Client: My target is acylphosphatase from Cupriavidus pinatubonensis: METWHMTAHGRVQGVGYRAGCAQAAIALGVRGWVRNRADGTVEVMASGTIQQLEALRNWMQAGPPAAHVARVDVEPGQGKFEDFDLRPTL

The starting design is a 92-residue minibinder: MKEYEIEDLDVESLIKNPKPQEIADGVYLKFLALIEDEEGKGKLVFMLYVPEEPATPLNIEIPEEYKNKSLLEIFEITKDEIKEAVKKILNQ

Folding the sequences together gives this model.
């Protein structure tokens, strides 16, 4: 079990990305949260097996059909989570 | 209610292309992963995108004897089941 902090850049807000990310994470068994950031990015904290996290990262690089993802940054993350939560924009 | 004609799935594209694939007019399917659930059952996990609706996850259980087969082999034996599951969601 690991925790990754991931940030999606590009046209990723207002296109269903945050909601799609949460649906993908829940379907994969990943726990954590997703939120929009005021700088236009989508931020994810994700906890799971490496295989689960790689699958979520793969989804994040494409996003939903309307998204245009320029890149996804991955960093070590932290925290323990019981579910996957959609958080308010900061 | 719109009736969708789901075309034969392009298995190789679903496996290799990172972008969601259009499988009917305005309907997209994205393969996420082959996972093993808490009961040890292998499942193919997809996201289905339908116009004006939230993204919907779709899980397809694979036969136990296929858990060690290639992803391409698994898709070839499950592709009709995948199409039927998509149709069921679209016709809700």
């Amino acid at each position: 079990m690991e925790t990754w902090h991931m940030t999606a850049h590009g046209r990723v807000q207002g296109v269903g990305y945050r909601a799609g990310c949460a649906q993908a994470a829940i379907a994969l068994g990943v726990r954590g949260w997703v939120r929009n950031r005021a700088d236009g990015t989508v931020e994810v904290m994700a906890s799971g097996t490496i295989q689960q996290l790689e699958a979520l990262r793969n989804w994040m690089q494409a996003g939903p059909p309307a998204a245009h993802v320029a890149r996804v940054d991955v960093e070590p993350g932290q925290g323990k989570f019981e579910d996957f939560d959609l958080r308010p924009t900061l | 209610m719109k009736e969708y004609e789901i075309e034969d799935l392009d298995v190789e594209s679903l496996i290799k292309n990172p972008k969601p694939q259009e499988i009917a007019d305005g309907v997209y399917l994205k393969f996420l992963a082959l996972i093993e659930d808490e009961e040890g059952k292998g499942k193919l996990v997809f996201m289905l995108y339908v116009p004006e609706e939230p993204a919907t996850p779709l899980n397809i259980e694979i036969p136990e004897e296929y858990k060690n087969k290639s992803l391409l082999e698994i898709f070839e034996i499950t592709k009709d089941e995948i199409k039927e599951a998509v149709k069921k969601i679209l016709n809700q």

How does it sit on the target?

Consultant: All the structures and binding effects here are predicted by computation rather than measured in a laboratory. The binder lays its second and third strands across two target helices and a loop. Binder Leu32 rests against a hydrophobic patch of target Ala24, Leu28 and Trp59. Nearby, binder Val45 meets target Ala27, Met47 lies against target Gln23 and Ala24, and binder Ala55 makes a backbone hydrogen bond to that glutamine.

Binder Tyr49 hydrogen-bonds to target Trp59 and covers the target loop's Pro64 and Pro65. Binder Pro20 and Tyr28 also lean on Pro65.

Client: With that as the template, the best design so far, what does P18L+K30V+T56Y+I77A do?

Consultant: It is predicted to be very harmful, so the template stays. Binder Pro18, in a loop, originally grazes target Ala62, while Lys30 on the second strand brushes target Asn58 and Trp59. Binder Thr56 and Ile77 have no lasting contact. The mutant cannot be placed reliably on the target, and no single mutation can be blamed.

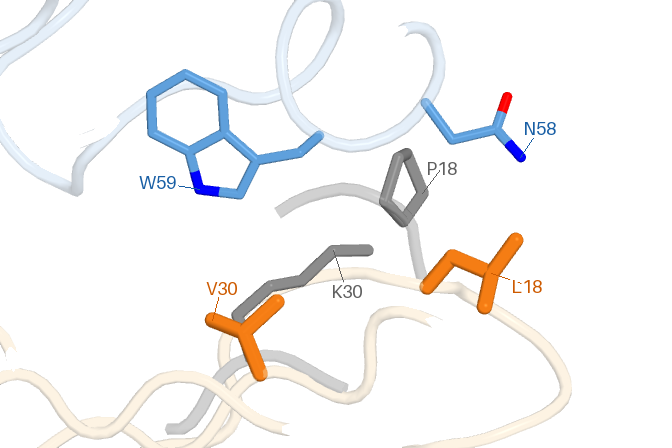
Binder mutations P18L+K30V near target Asn58 and Trp59, with old side chains gray, new ones orange and target residues blue. Each close-up shows one of several predicted models, with close polar atoms joined by dashes; the text counts only contacts that most of the models share.

Client: What about D10S+K30T?

Consultant: This design is predicted to bind more tightly and becomes the template. Binder loop position 10 has no steady contact either way, and Thr30 gives up the lysine's light touch on target Asn58 and Trp59. Threonine generally suits strands, which may help, but no new contact explains the gain.

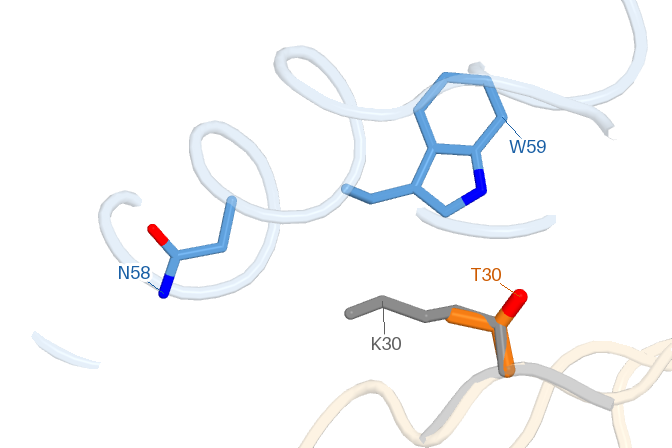
Binder mutation K30T beside target Asn58 and Trp59.

Client: How does T30S+I35L+E39N+E65K fare?

Consultant: It is predicted to be harmless but no improvement, and is dropped. On the binder's second strand, Ile35 only skims target Ala27 and Leu28, whereas leucine settles against Leu28 and Gln51. The other mutated positions stay out of contact. Binder Pro18 and Lys19 also close on target Ala62, and Lys19 hydrogen-bonds to the target's Ala67 backbone, without net benefit.

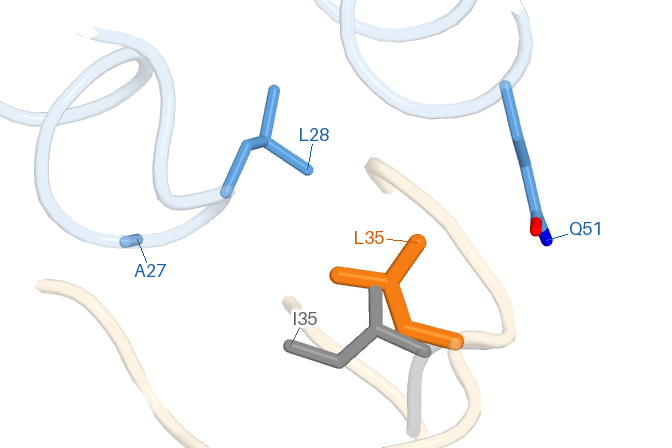
Binder mutation I35L with target Ala27, Leu28 and Gln51.

Client: And I35Y+M47L+Y49V+A55H?

Consultant: That variant is predicted to bind far more weakly and is discarded. No dependable bound arrangement emerges. Valine cannot reproduce binder Tyr49's hydrogen bond to target Trp59 or its broad cover of the target prolines. That is a plausible cause, but binder Met47, against target Gln23 and Ala24, changes too, and lightly touching positions 35 and 55 both receive bulky rings.

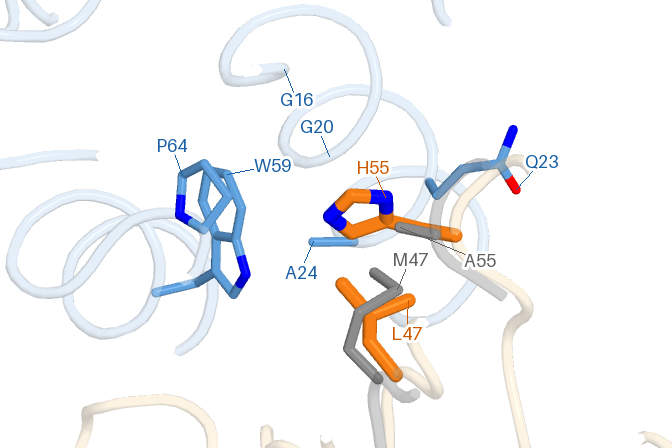
Binder mutations M47L+A55H among target residues including Gly20, Gln23, Ala24 and Trp59.

Client: What happens with P51N+A55G?

Consultant: Predicted binding is about the same, so the template stands. Both mutations lie in binder loops, where they could add flexibility. Position 51 remains out of contact, and Gly55 grazes target Gln23 as the alanine does. Binder Pro54 gains contact with target Ala19, and binder Pro18 and Lys19 with target Ala62, to little effect.

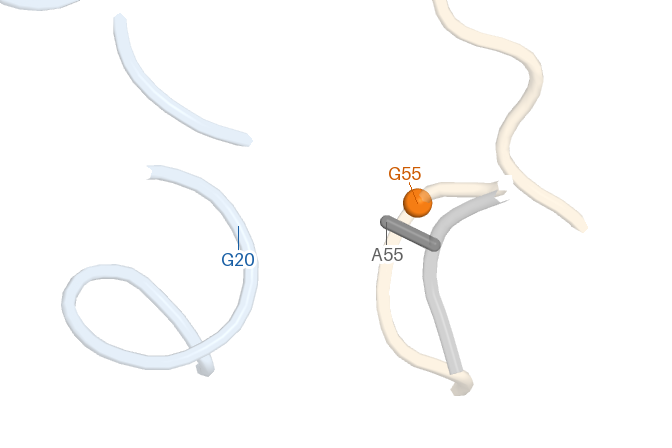
Binder mutation A55G near target Gly20.

Client: Suppose the step is A33M+I35L?

Consultant: The pair is predicted to be harmless, with no gain to carry forward. On the binder's second strand, Ala33 hardly reaches target Leu28 and Ala55, while the longer methionine lies against both and against Gln51. Binder Leu35 here only skims target Ala27 and Leu28, like the isoleucine. Covering more surface need not improve a design.

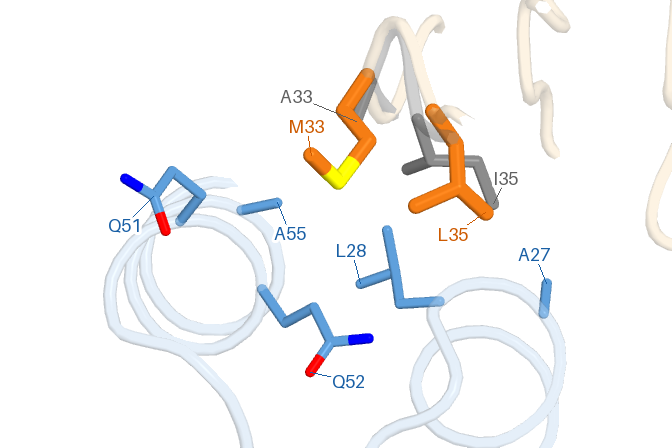
Binder mutations A33M+I35L with target Ala27, Leu28, Gln51, Gln52 and Ala55.

Client: What does Y28I+M47Y do?

Consultant: Much weaker binding is predicted, and the pair is rejected. In the template, binder Tyr28 rests on target Pro65, and Met47 on target Gln23 and Ala24, but the mutant has no convincing placement. Aromatic rings pair well with proline, so losing Tyr28 may hurt. A rigid tyrosine may also fit poorly where flexible methionine meets the helix.

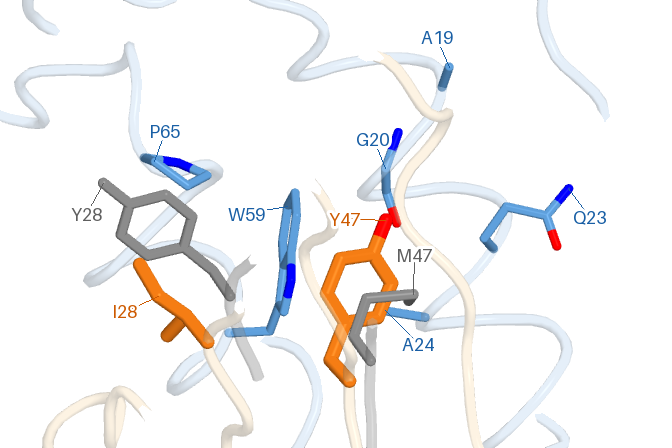
Binder mutations Y28I+M47Y among target residues including Gln23, Ala24, Trp59 and Pro65.

Client: How about P18F+P57D?

Consultant: This step is predicted to be harmful and is not kept. Binder Phe18 presses on target Asn58, where proline lightly touches both Asn58 and Ala62. On the binder's fourth strand, Asp57 keeps the proline's contact with target Ala27 and adds a hydrogen bond to Gln23, while binder Met47 shifts from target Ala24 to Gly20. Perhaps the new bond cannot repay that shift or the lost rigidity of the prolines.

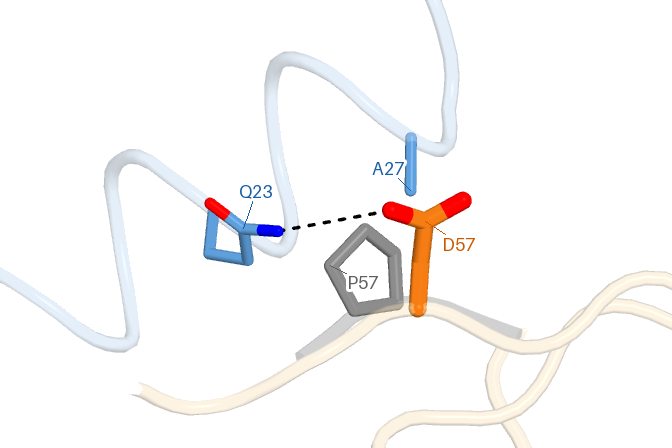
Binder mutation P57D beside target Gln23 and Ala27.

Client: And S10D+K43R?

Consultant: It is predicted to be helpful, giving a new template with the original Asp10 restored. Neither binder position 10 nor position 43, on the third strand, holds a contact before or after. However, binder Pro18 now nestles against target Asn58 and Ala62, so the benefit may be indirect. Since position 10 has changed in both directions during gains, K43R seems the likelier contributor, though it is not isolated.

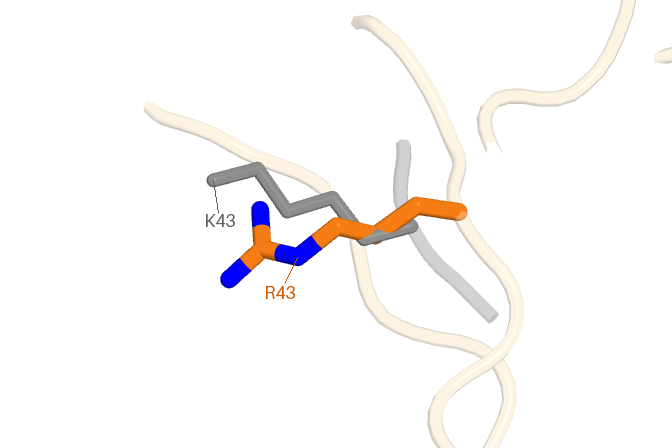
Binder mutation K43R, with no target residue near enough to draw.

Client: What comes of T30L+V45L?

Consultant: The design is predicted to bind far more weakly, so both mutations are dropped. Binder Leu30 sits firmly against target Trp59, which threonine merely brushes, and Leu45 trades valine's faint contact with target Ala27 for Leu28. Binder Pro18 loses target Asn58 and Ala62, although Lys19 hydrogen-bonds to the target backbone at Ala62 and Ala67. The larger leucines may change how the sheet seats, and both replace beta-branched residues that favor strands.

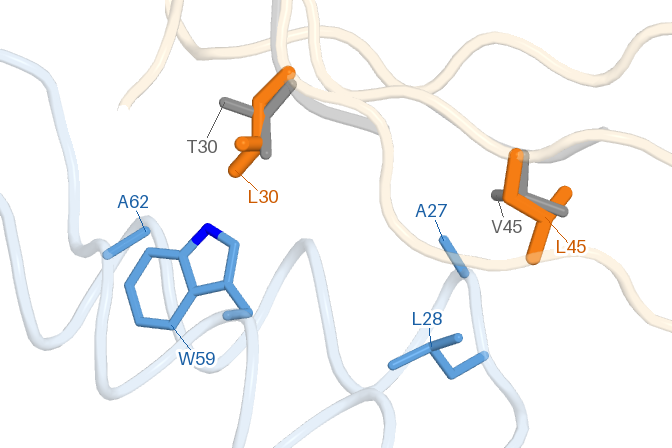
Binder mutations T30L+V45L with target Ala27, Leu28, Trp59 and Ala62.

Client: What about Y28T+M47L?

Consultant: It is predicted to be strongly harmful, and the template is unchanged. Binder Thr28 scarcely reaches target Pro65, which the tyrosine covers, and binder Pro18 leaves target Asn58. Binder Leu47 keeps methionine's contact with target Gln23 and adds Ala24 and Trp59, while binder Val45 closes on target Ala27. Those additions apparently cannot replace the ring, though M47L could carry its own cost.

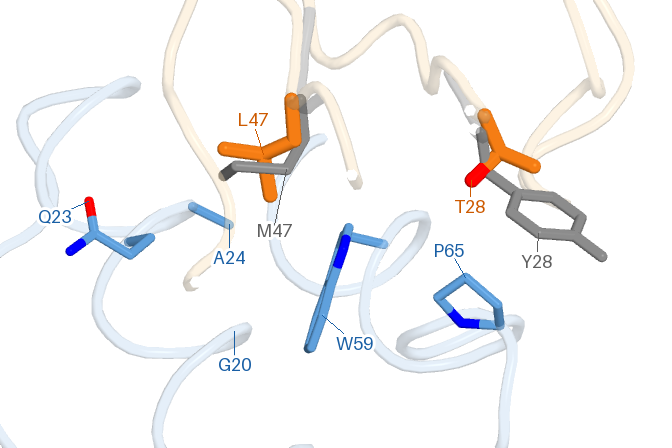
Binder mutations Y28T+M47L with target Gly20, Gln23, Ala24, Trp59 and Pro65.

Client: How does T30S+E81K compare?

Consultant: Predicted binding hardly moves, and neither mutation is adopted. Serine at binder position 30 grazes target Trp59 just as threonine does, suggesting that either small polar residue fits. The charge reversal at position 81, in the binder's second helix, makes no lasting target contact.

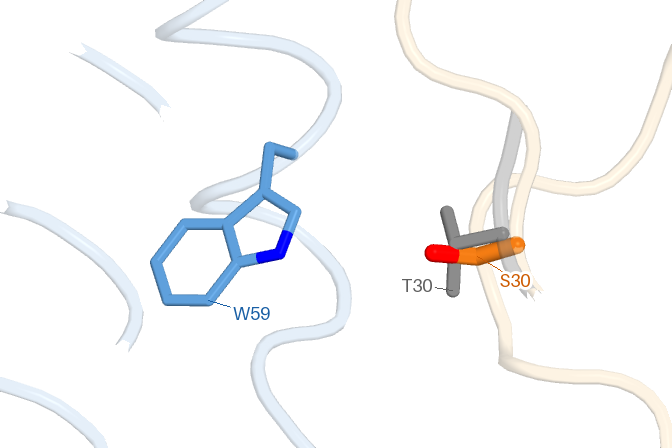
Binder mutation T30S beside target Trp59.

Client: And Y28T+Y66D?

Consultant: This variant is predicted to bind much more weakly and is set aside. Binder Thr28 again retains only a trace of the contact with target Pro65. Binder Pro20 also loses that proline, and Pro18 loses target Asn58 and Ala62. Binder loop position 66 is off the interface either way, so the missing Tyr28 ring is the likelier cause.

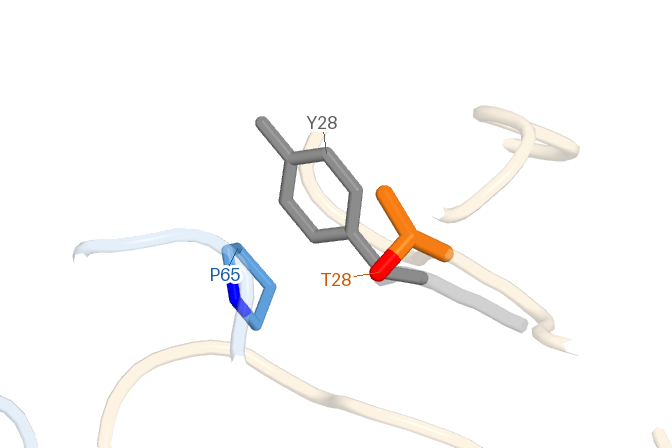
Binder mutation Y28T beside target Pro65.

Client: What does P18S+Y28A give?

Consultant: A large loss of binding is predicted, so the template remains. Binder Ser18 only brushes target Gln61 and Ala62, in place of proline's snug fit on Asn58 and Ala62, and binder Ala28 is too short to cover target Pro65. Binder Asn17 gains a hydrogen bond to the target's Asn58 backbone and Pro20 reaches target Ala62, but these do not appear to compensate.

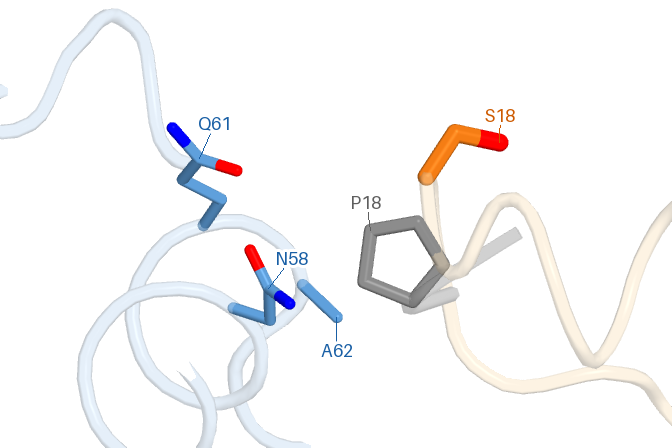
Binder mutation P18S with target Asn58, Gln61 and Ala62.

Client: How about L32I+L48F?

Consultant: This step is predicted to be very harmful and is rejected. Binder Ile32 meets the same target Ala24, Leu28 and Trp59 as leucine, and position 48 on the third strand has no contact either way. Binder Pro18 loses target Asn58, while Arg43 and Pro57 gain contacts with target Ala27. These changes do not explain so large a loss. Isoleucine's branching may fit the patch poorly, or phenylalanine may disturb the binder's fold.

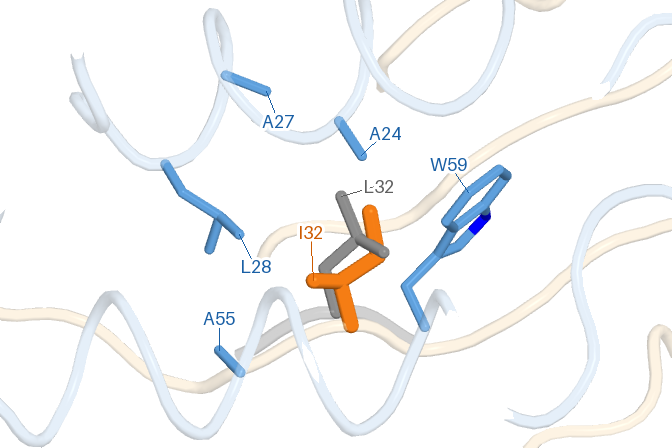
Binder mutation L32I with target Ala24, Ala27, Leu28, Ala55 and Trp59.

Client: What happens with I35L+T56S+Y66D+F75M?

Consultant: The design is predicted to bind slightly more tightly and becomes the template. Binder Leu35 makes a hydrophobic contact with target Leu28, where isoleucine only grazes Ala27. Binder positions 56, 66 and 75 remain out of contact. I35L brings no gain in its earlier combinations, so it cannot take sole credit. The tolerance of Y66D here also strengthens the case against Y28T.

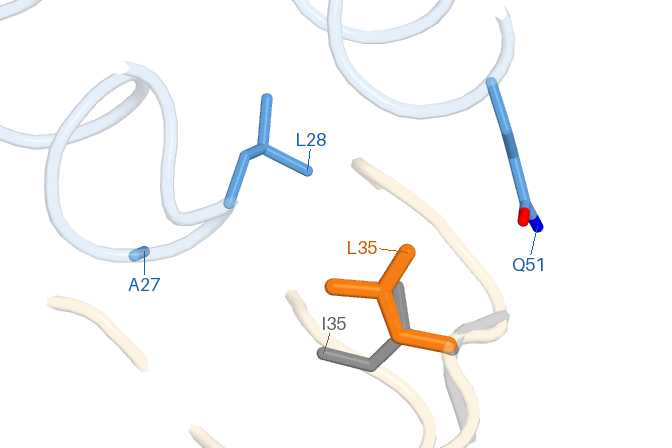
Binder mutation I35L beside target Ala27, Leu28 and Gln51.

Client: Which design is best overall?

Consultant: That one, which carries K30T+I35L+K43R+T56S+Y66D+F75M and is predicted to bind far more tightly than the start, with a confidently modelled interface. Its sequence is: MKEYEIEDLDVESLIKNPKPQEIADGVYLTFLALLEDEEGKGRLVFMLYVPEEPASPLNIEIPEEDKNKSLLEIMEITKDEIKEAVKKILNQ

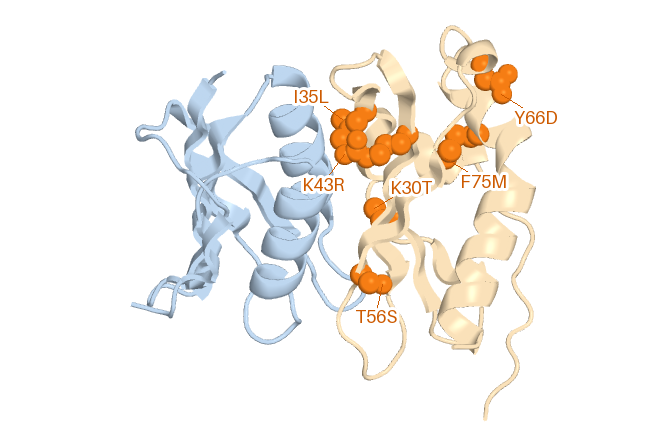
The final complex, with the target pale blue, the binder pale orange and side chains that differ from the start as orange spheres.

Client: So what does this target want from a binder?

Consultant: The predictions favor rings around target Pro64 and Pro65, supplied by binder Tyr28, Pro20 and Tyr49, which also hydrogen-bonds to target Trp59. Tyr28 has the strongest support, since every variant replacing it fares far worse, although always alongside another mutation. On the helices, they favor leucine at binder position 32 against target Ala24, Leu28 and Trp59, leucine or isoleucine at 35, and flexible Met47 against target Gln23. The binder's Leu34 adds a backbone hydrogen bond to target Gln51, while its Pro18 fits against target Asn58, Gln61 and Ala62, with Lys19 alongside.

They also favor a small polar threonine or serine at binder position 30. They disfavor combinations that put valine or leucine there, enlarge Val45, remove either interface tyrosine, or replace Pro18, Leu32 or Met47. Preserving this fit appears to matter more than adding contacts.